Interviewer: This site on a DUF6877 domain-containing protein is mostly helical, with hydrophobic side chains lying among charged ones. How can a nanobody cover the first kind while accommodating the second?

The target sequence is: MKDGMERINQLLDEYDFPLNAIQMVRERLGDWFISGGKPTDGYVWQQARYLENLIRYGLAERKAVIE

The starting nanobody is: QVQLVETGGGLVQPGGSLRLSCTASGFTDREYGMRWVRQAPGKGLEWLSGISARLGITTYADSVKGRFTISRDNAKNTLYLQMNSLQPDDTAVYFCAALTIDPDDRRRRLIPIEYWGQGTQVTVSS

A model of the two together, with the target as the first chain:
Amino acid sequence: MKDGMERINQLLDEYDFPLNAIQMVRERLGDWFISGGKPTDGYVWQQARYLENLIRYGLAERKAVIE
Amino acid sequence: QVQLVETGGGLVQPGGSLRLSCTASGFTDREYGMRWVRQAPGKGLEWLSGISARLGITTYADSVKGRFTISRDNAKNTLYLQMNSLQPDDTAVYFCAALTIDPDDRRRRLIPIEYWGQGTQVTVSS
């Protein structure tokens, strides 16, 4: 993966996450980028890891394949 | 339609001060953070300061910390940059920008969306 944003969006493409989790990541990323942060920063990768943990704990469902 | 308009630029002497304003319109019911960015002649874009969407948390680049102050008047949808102790190196076009991260409705992706103003010229010259 090129950066943490690419990983986050890959996970969102593949899994359905709880809306409150998506909103939390959205707010964290917005604040990070406004403050001069970059998609390659470790903080963005931490958000991807948070989503991966939700999958690990069974809190996200894999999306159905369409066609 | 979303529009950002910067005002308040001009010519100042070294050591002087200016206050820039950025008035936002067209942002219906969306939370957005805002920031100031400048471009000096022949150089790339430099992020200066940001203010977060919900909590109003302010951040500054080291090059302007202590000299510049960002603030926001939500009732007027206006962002400000108070610039003190200006030096010739501060000469640039100053841009206001707004950022939101919206889900892509079709794929539920997180898409950073940036809106930019036209910029205002600040010239610091003896």

Designer: We can compare each edit with the best design so far, the parent sequence. All structures and binding effects here are computed predictions, not experimental findings. Numbering runs sequentially along each chain, without an antibody scheme.

Interviewer: What does L110V, in the binder's CDR3, do to binding strength?

Designer: Predicted binding strength decreases. Leu110 rests against the target's Leu12 and Arg26, and its backbone hydrogen-bonds to Asn9. Valine may be too short to fill that space, but the variant cannot be placed reliably, so its contacts are unknown.

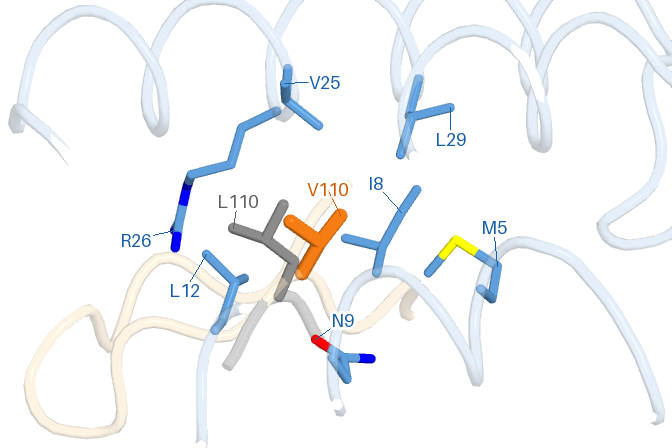
L110V near target Asn9, Leu12 and Arg26, with the old side chain gray, the new one orange and target residues blue. Only one of the repeated predictions is pictured each time, with dashes for its possible hydrogen bonds; the description keeps to bonds found in a majority of the models.

Interviewer: How does P103Y, also in CDR3, alter recognition?

Designer: Predicted recognition improves greatly, and the edit is kept. Proline only grazes target Arg26, whereas tyrosine lies against Ile22. Binder Leu99 also gains contact with target Phe33, although binder Arg109 loses its salt bridge to Asp13. The larger ring plausibly covers hydrophobic surface that proline cannot reach.

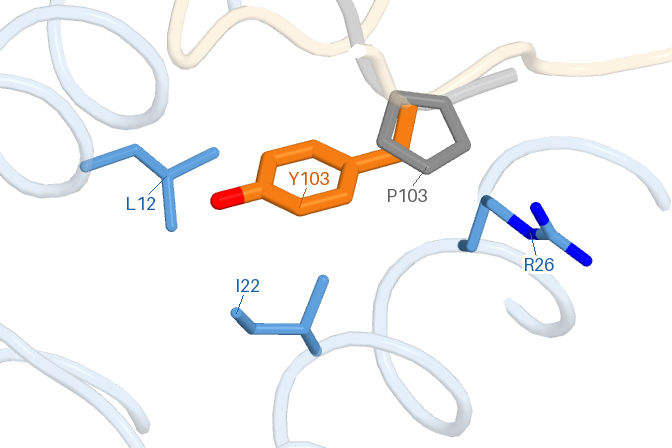
P103Y beside target Leu12, Ile22 and Arg26.

Interviewer: Were the binder to carry S52T in CDR2, how would it fare?

Designer: Likely better than the parent sequence, so it carries forward. Serine skims the target's Asp31 and Ile34, while threonine settles against Asp31. Its extra methyl group may tighten the fit, even though binder Thr59 loses a hydrogen bond to target Ser35.

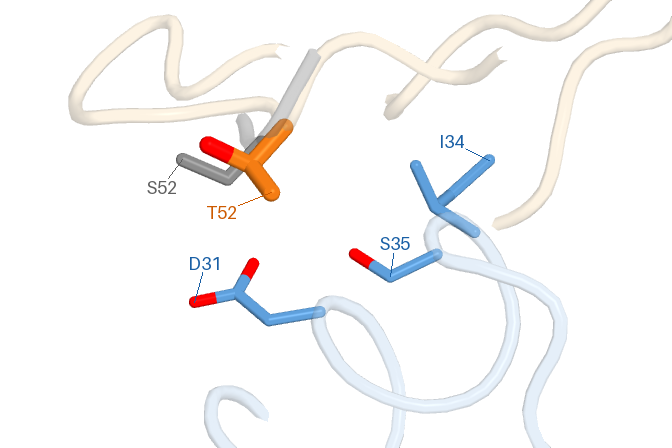
S52T beside target Asp31, Ile34 and Ser35.

Interviewer: Does T59Y, in the same loop, bind more tightly or more loosely?

Designer: Neither; it is predicted to bind about as well, and Thr59 stays. Both side chains contact target Ser35, so the ring finds no new partner. Binder Arg35 loses its contacts with target Phe33 and Ile34 at no evident net cost.

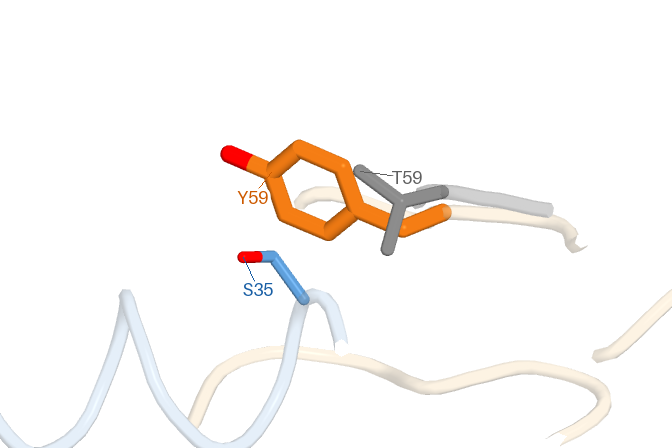
T59Y next to target Ser35.

Interviewer: How does D105R, in CDR3, compare in affinity?

Designer: It is predicted to outperform the parent sequence and is retained. Aspartate has no stable target contact, while arginine reaches the target's Leu19, probably using the hydrocarbon stretch of its long side chain.

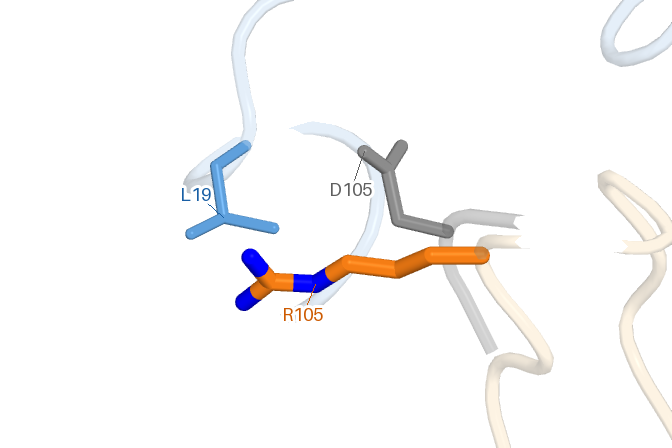
D105R next to target Leu19.

Interviewer: Would you expect G33Y, in CDR1, to destabilise the complex?

Designer: Yes, it is likely destabilised severely. Glycine just brushes target Ile34, whereas tyrosine presses on Gly30, Asp31 and Ile34. Meanwhile binder Leu99 loses target Ile34, and binder Arg105 loses Leu19. The ring may wedge the surfaces apart.

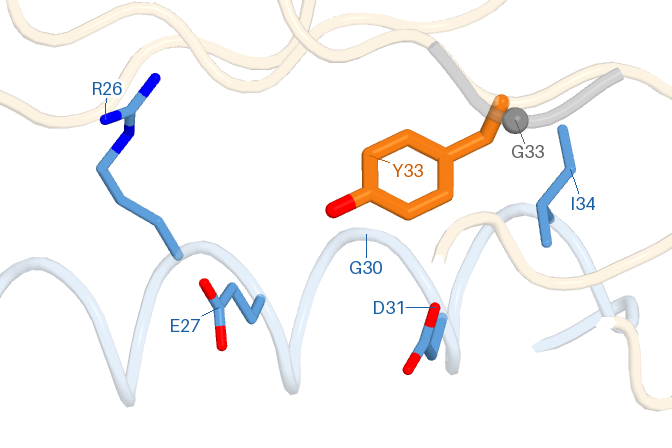
G33Y facing target Gly30, Asp31 and Ile34.

Interviewer: What is the impact of G33K/I51V on binding strength?

Designer: Computed binding strength falls sharply. Lysine meets the same three target residues and forms a salt bridge with Asp31, yet binder Arg105 again loses Leu19. CDR2 position 51 hardly reaches target Ile34 with either side chain. The edits are not separated, but crowding at position 33 would fit both the tyrosine and lysine results.

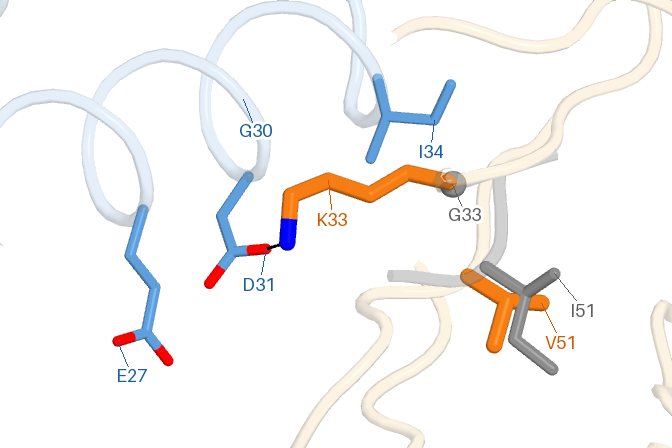
G33K/I51V near target Gly30, Asp31 and Ile34.

Interviewer: How does R109G, in CDR3, affect recognition?

Designer: Modelled recognition worsens. Arginine leans on target Asn9, while glycine makes only glancing contact with Asn9 and Leu12. Binder Asp102 gains a salt bridge to target Arg26, and binder Arg105 loses Leu19. Removing the side chain probably sacrifices packing and loosens the loop.

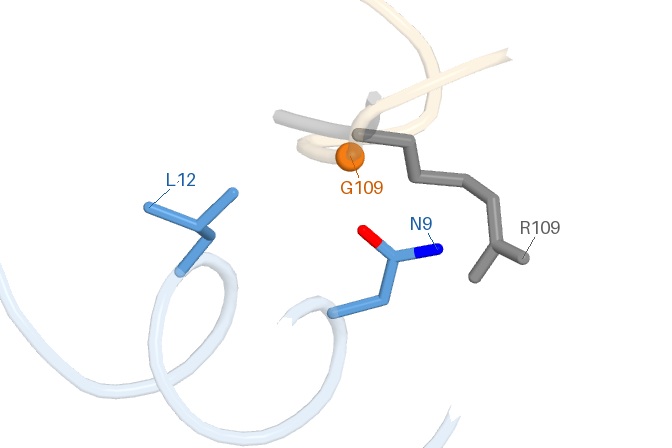
R109G beside target Asn9 and Leu12.

Interviewer: How would the binder fare with Y103F/R108E, both in CDR3?

Designer: Likely on par with the parent sequence, which stays. Phenylalanine preserves the contact with target Ile22. Arg108 sits against the target's similarly charged Lys63; glutamate makes that a salt bridge but approaches the target's acidic Asp16, perhaps trading one repulsion for another. Binder Arg105 loses Leu19 here too, so that loss alone seems insufficient to explain the earlier setbacks.

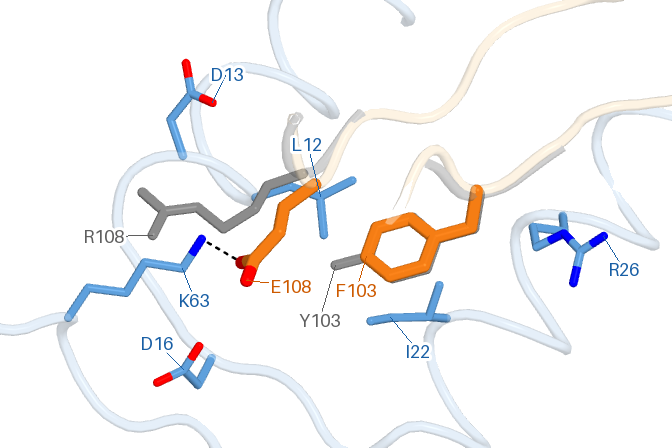
Y103F/R108E with target Asp16, Ile22 and Lys63.

Interviewer: Is binding tighter or looser with P112I, further along CDR3?

Designer: Neither, by prediction, so proline remains. Isoleucine keeps proline's contact with target Met5 and adds Phe33. Binder Asp102 and Tyr103 also engage target Arg26, and binder Leu110 reaches Ile8. These added contacts leave the unchanged outcome unexplained.

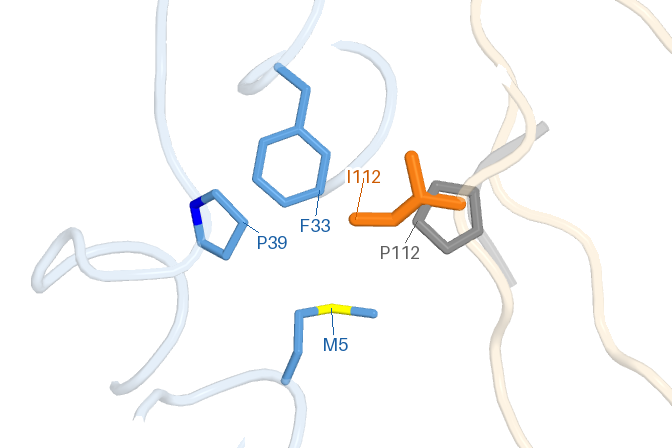
P112I near target Met5, Phe33 and Pro39.

Interviewer: How does the affinity of D29F/R109Q compare?

Designer: It is predicted to beat the parent sequence, and both edits carry forward. Glutamine keeps arginine's contact with target Asn9 and adds a hydrogen bond to its backbone. Elsewhere, binder Arg35 loses its hydrogen bond to target Phe33, and binder Ile101 and Pro112 lose Gly30 and Met5, respectively. CDR1 position 29 has no lasting target contact before or after, which makes glutamine the tempting explanation, but neither edit is isolated.

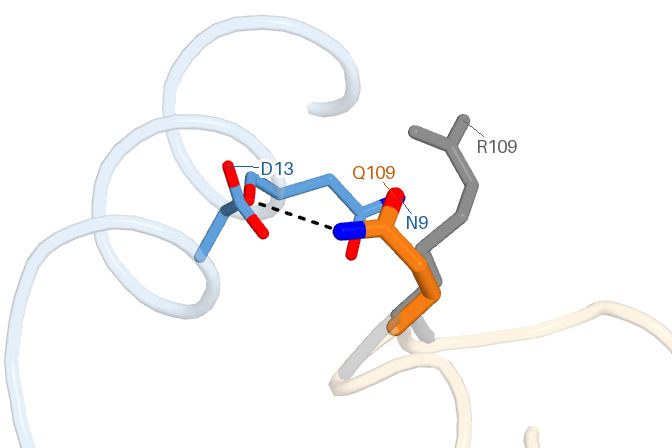
R109Q beside target Asn9 and Asp13.

Interviewer: Would Y103F alone destabilise the complex?

Designer: No, stability likely stays the same, and tyrosine is retained. Tyr103 now touches the target's Leu19 and Ile22, while phenylalanine touches only Ile22. The hydroxyl therefore appears dispensable.

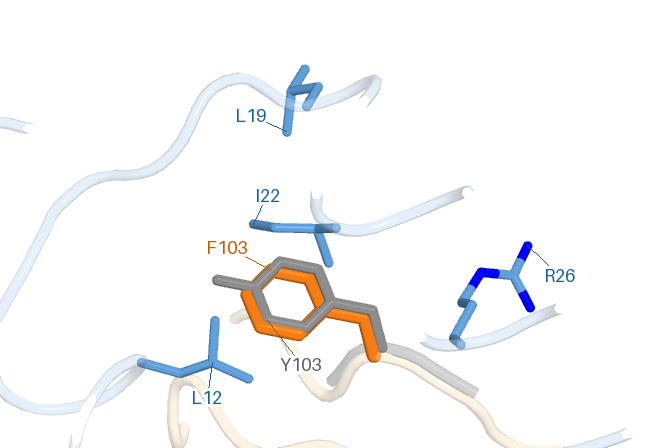
Y103F near target Leu19, Ile22 and Arg26.

Interviewer: What does T100P, in CDR3, do to binding strength?

Designer: Predicted binding strength drops steeply. Threonine only grazes target Arg26, proline has no steady partner, and binder Ile101 regains target Gly30. Contacts do not explain the drop. Proline restricts the backbone and removes its amide hydrogen, which might disturb the loop.

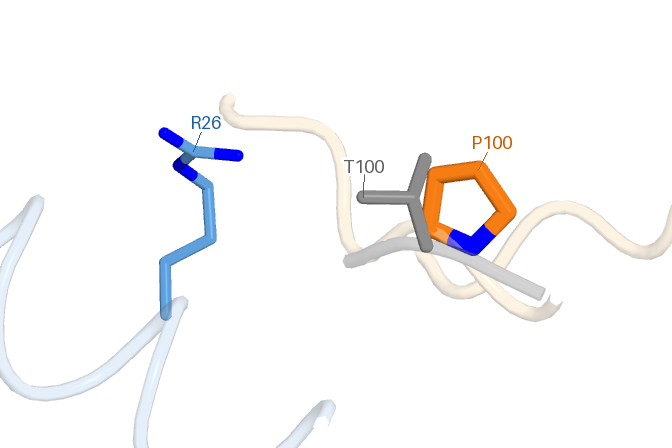
T100P near target Arg26.

Interviewer: How does I51M/Q109T change recognition?

Designer: Recognition is predicted to worsen. Methionine, like isoleucine, scarcely reaches target Ile34. Threonine still touches target Asn9 but lacks glutamine's hydrogen bond, and binder Arg108 loses the hydrogen bonds it now makes to the backbone of target Leu12 and Tyr15. Threonine may be too short, though methionine could contribute.

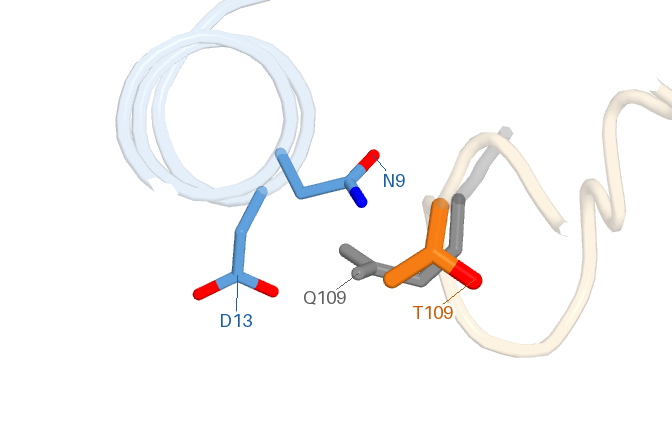
Q109T beside target Asn9 and Asp13.

Interviewer: Were the binder to carry T59Y/Y103Q, how would it do?

Designer: Likely far worse than the parent sequence. Position 59 keeps target Ser35, but Gln103 exchanges the ring's packing against target Leu19 and Ile22 for faint contact with Ile22 and Arg26. Binder Arg108 loses both backbone bonds and its Lys63 contact, although binder Ile101 and Asp102 gain Gly30 and Arg26. Since T59Y is neutral in an earlier parent sequence, losing the ring at 103 is the likelier cause.

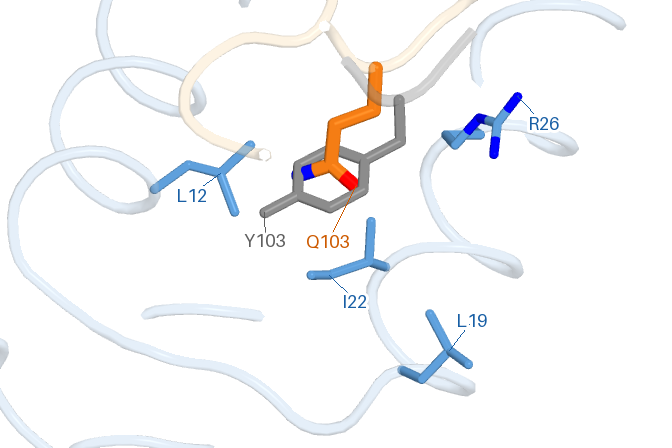
Y103Q near target Leu19, Ile22 and Arg26.

Interviewer: Does I101A/Q109F bind more tightly or more loosely?

Designer: Much more loosely, by prediction. In CDR3, Ile101 nestles against the target's Arg26, Leu29 and Phe33, with its backbone hydrogen-bonded to Arg26. Alanine would remove much of that hydrophobic bulk, and phenylalanine cannot make glutamine's side-chain bond to target Asn9. No reliable bound arrangement emerges, so either or both could be responsible.

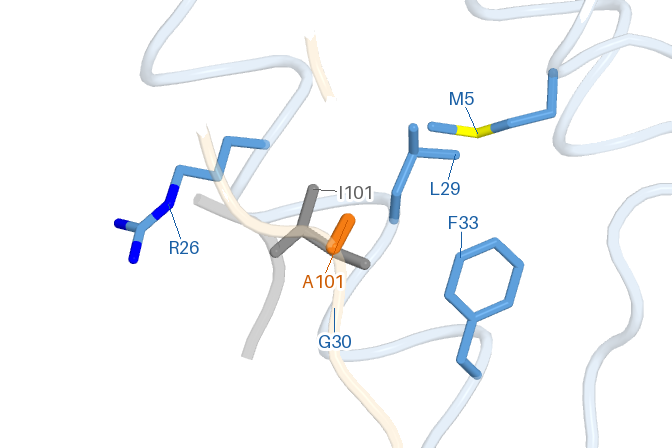
I101A facing target Arg26, Leu29 and Phe33.

Interviewer: Where does Y103L/Q109R stand in affinity?

Designer: It is expected to fall short of the parent sequence. Leucine keeps target Ile22 but loses Leu19, and arginine touches target Asn9 without the hydrogen bond. Binder Arg108 trades its links to target Leu12, Tyr15 and Asp16 for a bond to the Asp13 backbone. New contacts from binder Arg107 to target Leu19 and Lys63 apparently do not compensate, and neither edit can be singled out.

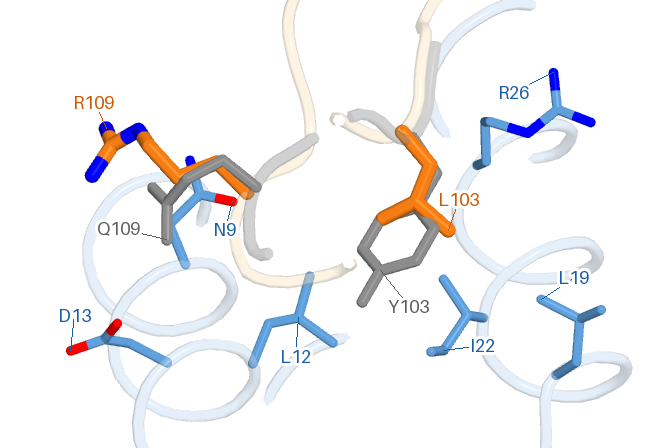
Y103L/Q109R with target Asn9, Asp13, Leu19 and Ile22.

Interviewer: Would you expect Q109L to destabilise the complex?

Designer: Yes, it is likely destabilised greatly. Leucine still lies against target Asn9, but its side chain cannot hydrogen-bond, and binder Arg108 again loses the backbone of target Leu12 and Tyr15. This single edit suggests that glutamine's amide helps position the neighbouring stretch of CDR3.

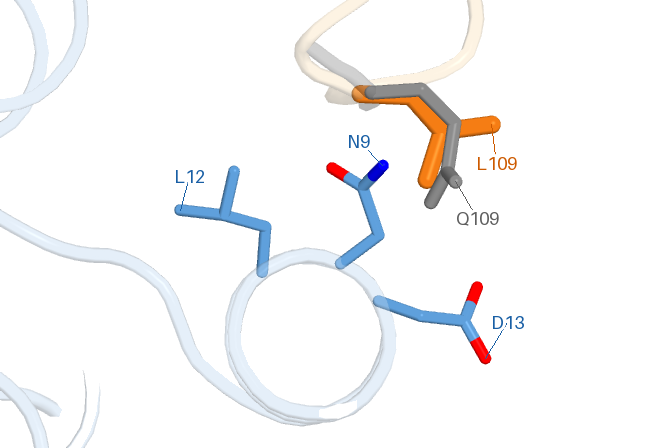
Q109L beside target Asn9, Leu12 and Asp13.

Interviewer: What effect does T59L/Q109H have on binding strength?

Designer: Computed binding strength decreases. Leucine keeps threonine's contact with target Ser35. Histidine touches target Asn9 and Asp13 but hydrogen-bonds to Asp13 instead of Asn9. Binder Arg108 loses both backbone bonds and binder Arg35 loses Ile34, while binder Pro112 regains Met5. The hydrogen bond's partner may matter, though the edits are not separated.

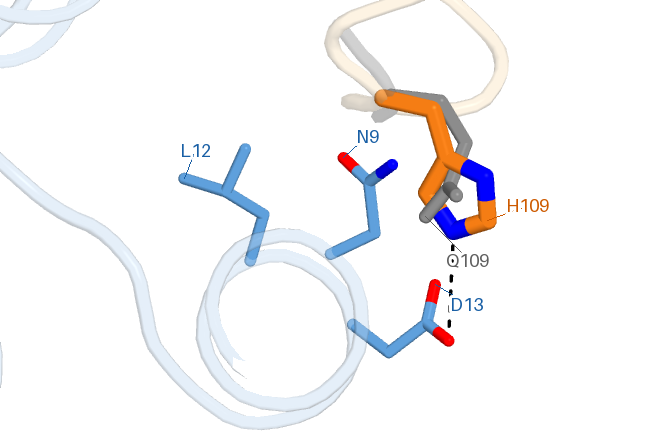
Q109H beside target Asn9, Leu12 and Asp13.

Interviewer: Which design is best overall?

Designer: The one carrying D29F/S52T/P103Y/D105R/R109Q. It is predicted to bind far better than the start, with a confidently modelled interface.

Its sequence is: QVQLVETGGGLVQPGGSLRLSCTASGFTFREYGMRWVRQAPGKGLEWLSGITARLGITTYADSVKGRFTISRDNAKNTLYLQMNSLQPDDTAVYFCAALTIDYDRRRRQLIPIEYWGQGTQVTVSS

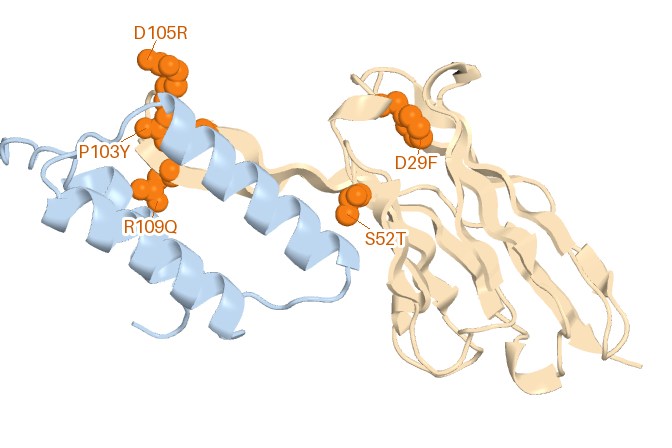
The final complex, with the target pale blue, the binder pale orange and side chains that differ from the start as orange spheres.

Interviewer: What does this target want from a binder?

Designer: The predictions favor hydrophobic CDR3 side chains against its helices: Ile101 on target Arg26, Leu29 and Phe33, Leu110 on target Leu12 and Arg26, and tyrosine or phenylalanine at 103 on target Ile22. Polar links complete that patch, with Gln109 bonding to the backbone of target Asn9, and Arg108 engaging target Leu12, Tyr15 and Asp16, although an earlier parent sequence tolerates glutamate at 108. Arginine is preferred to aspartate at 105, even though its Leu19 contact does not persist.

Around target Phe33 to Gly36, the binder's Arg35, framework Trp47, Thr59 and Leu99 supply the contacts. Binder Thr52 fits against target Asp31, and binder Arg54 pairs with Glu27.

The predictions argue against bulk at binder position 33, proline at 100, valine at 110, and giving up the ring at 103 or the glutamine at 109. They favor side chains that fit while preserving their neighbours' interactions, since extra contacts alone do not ensure better predicted binding.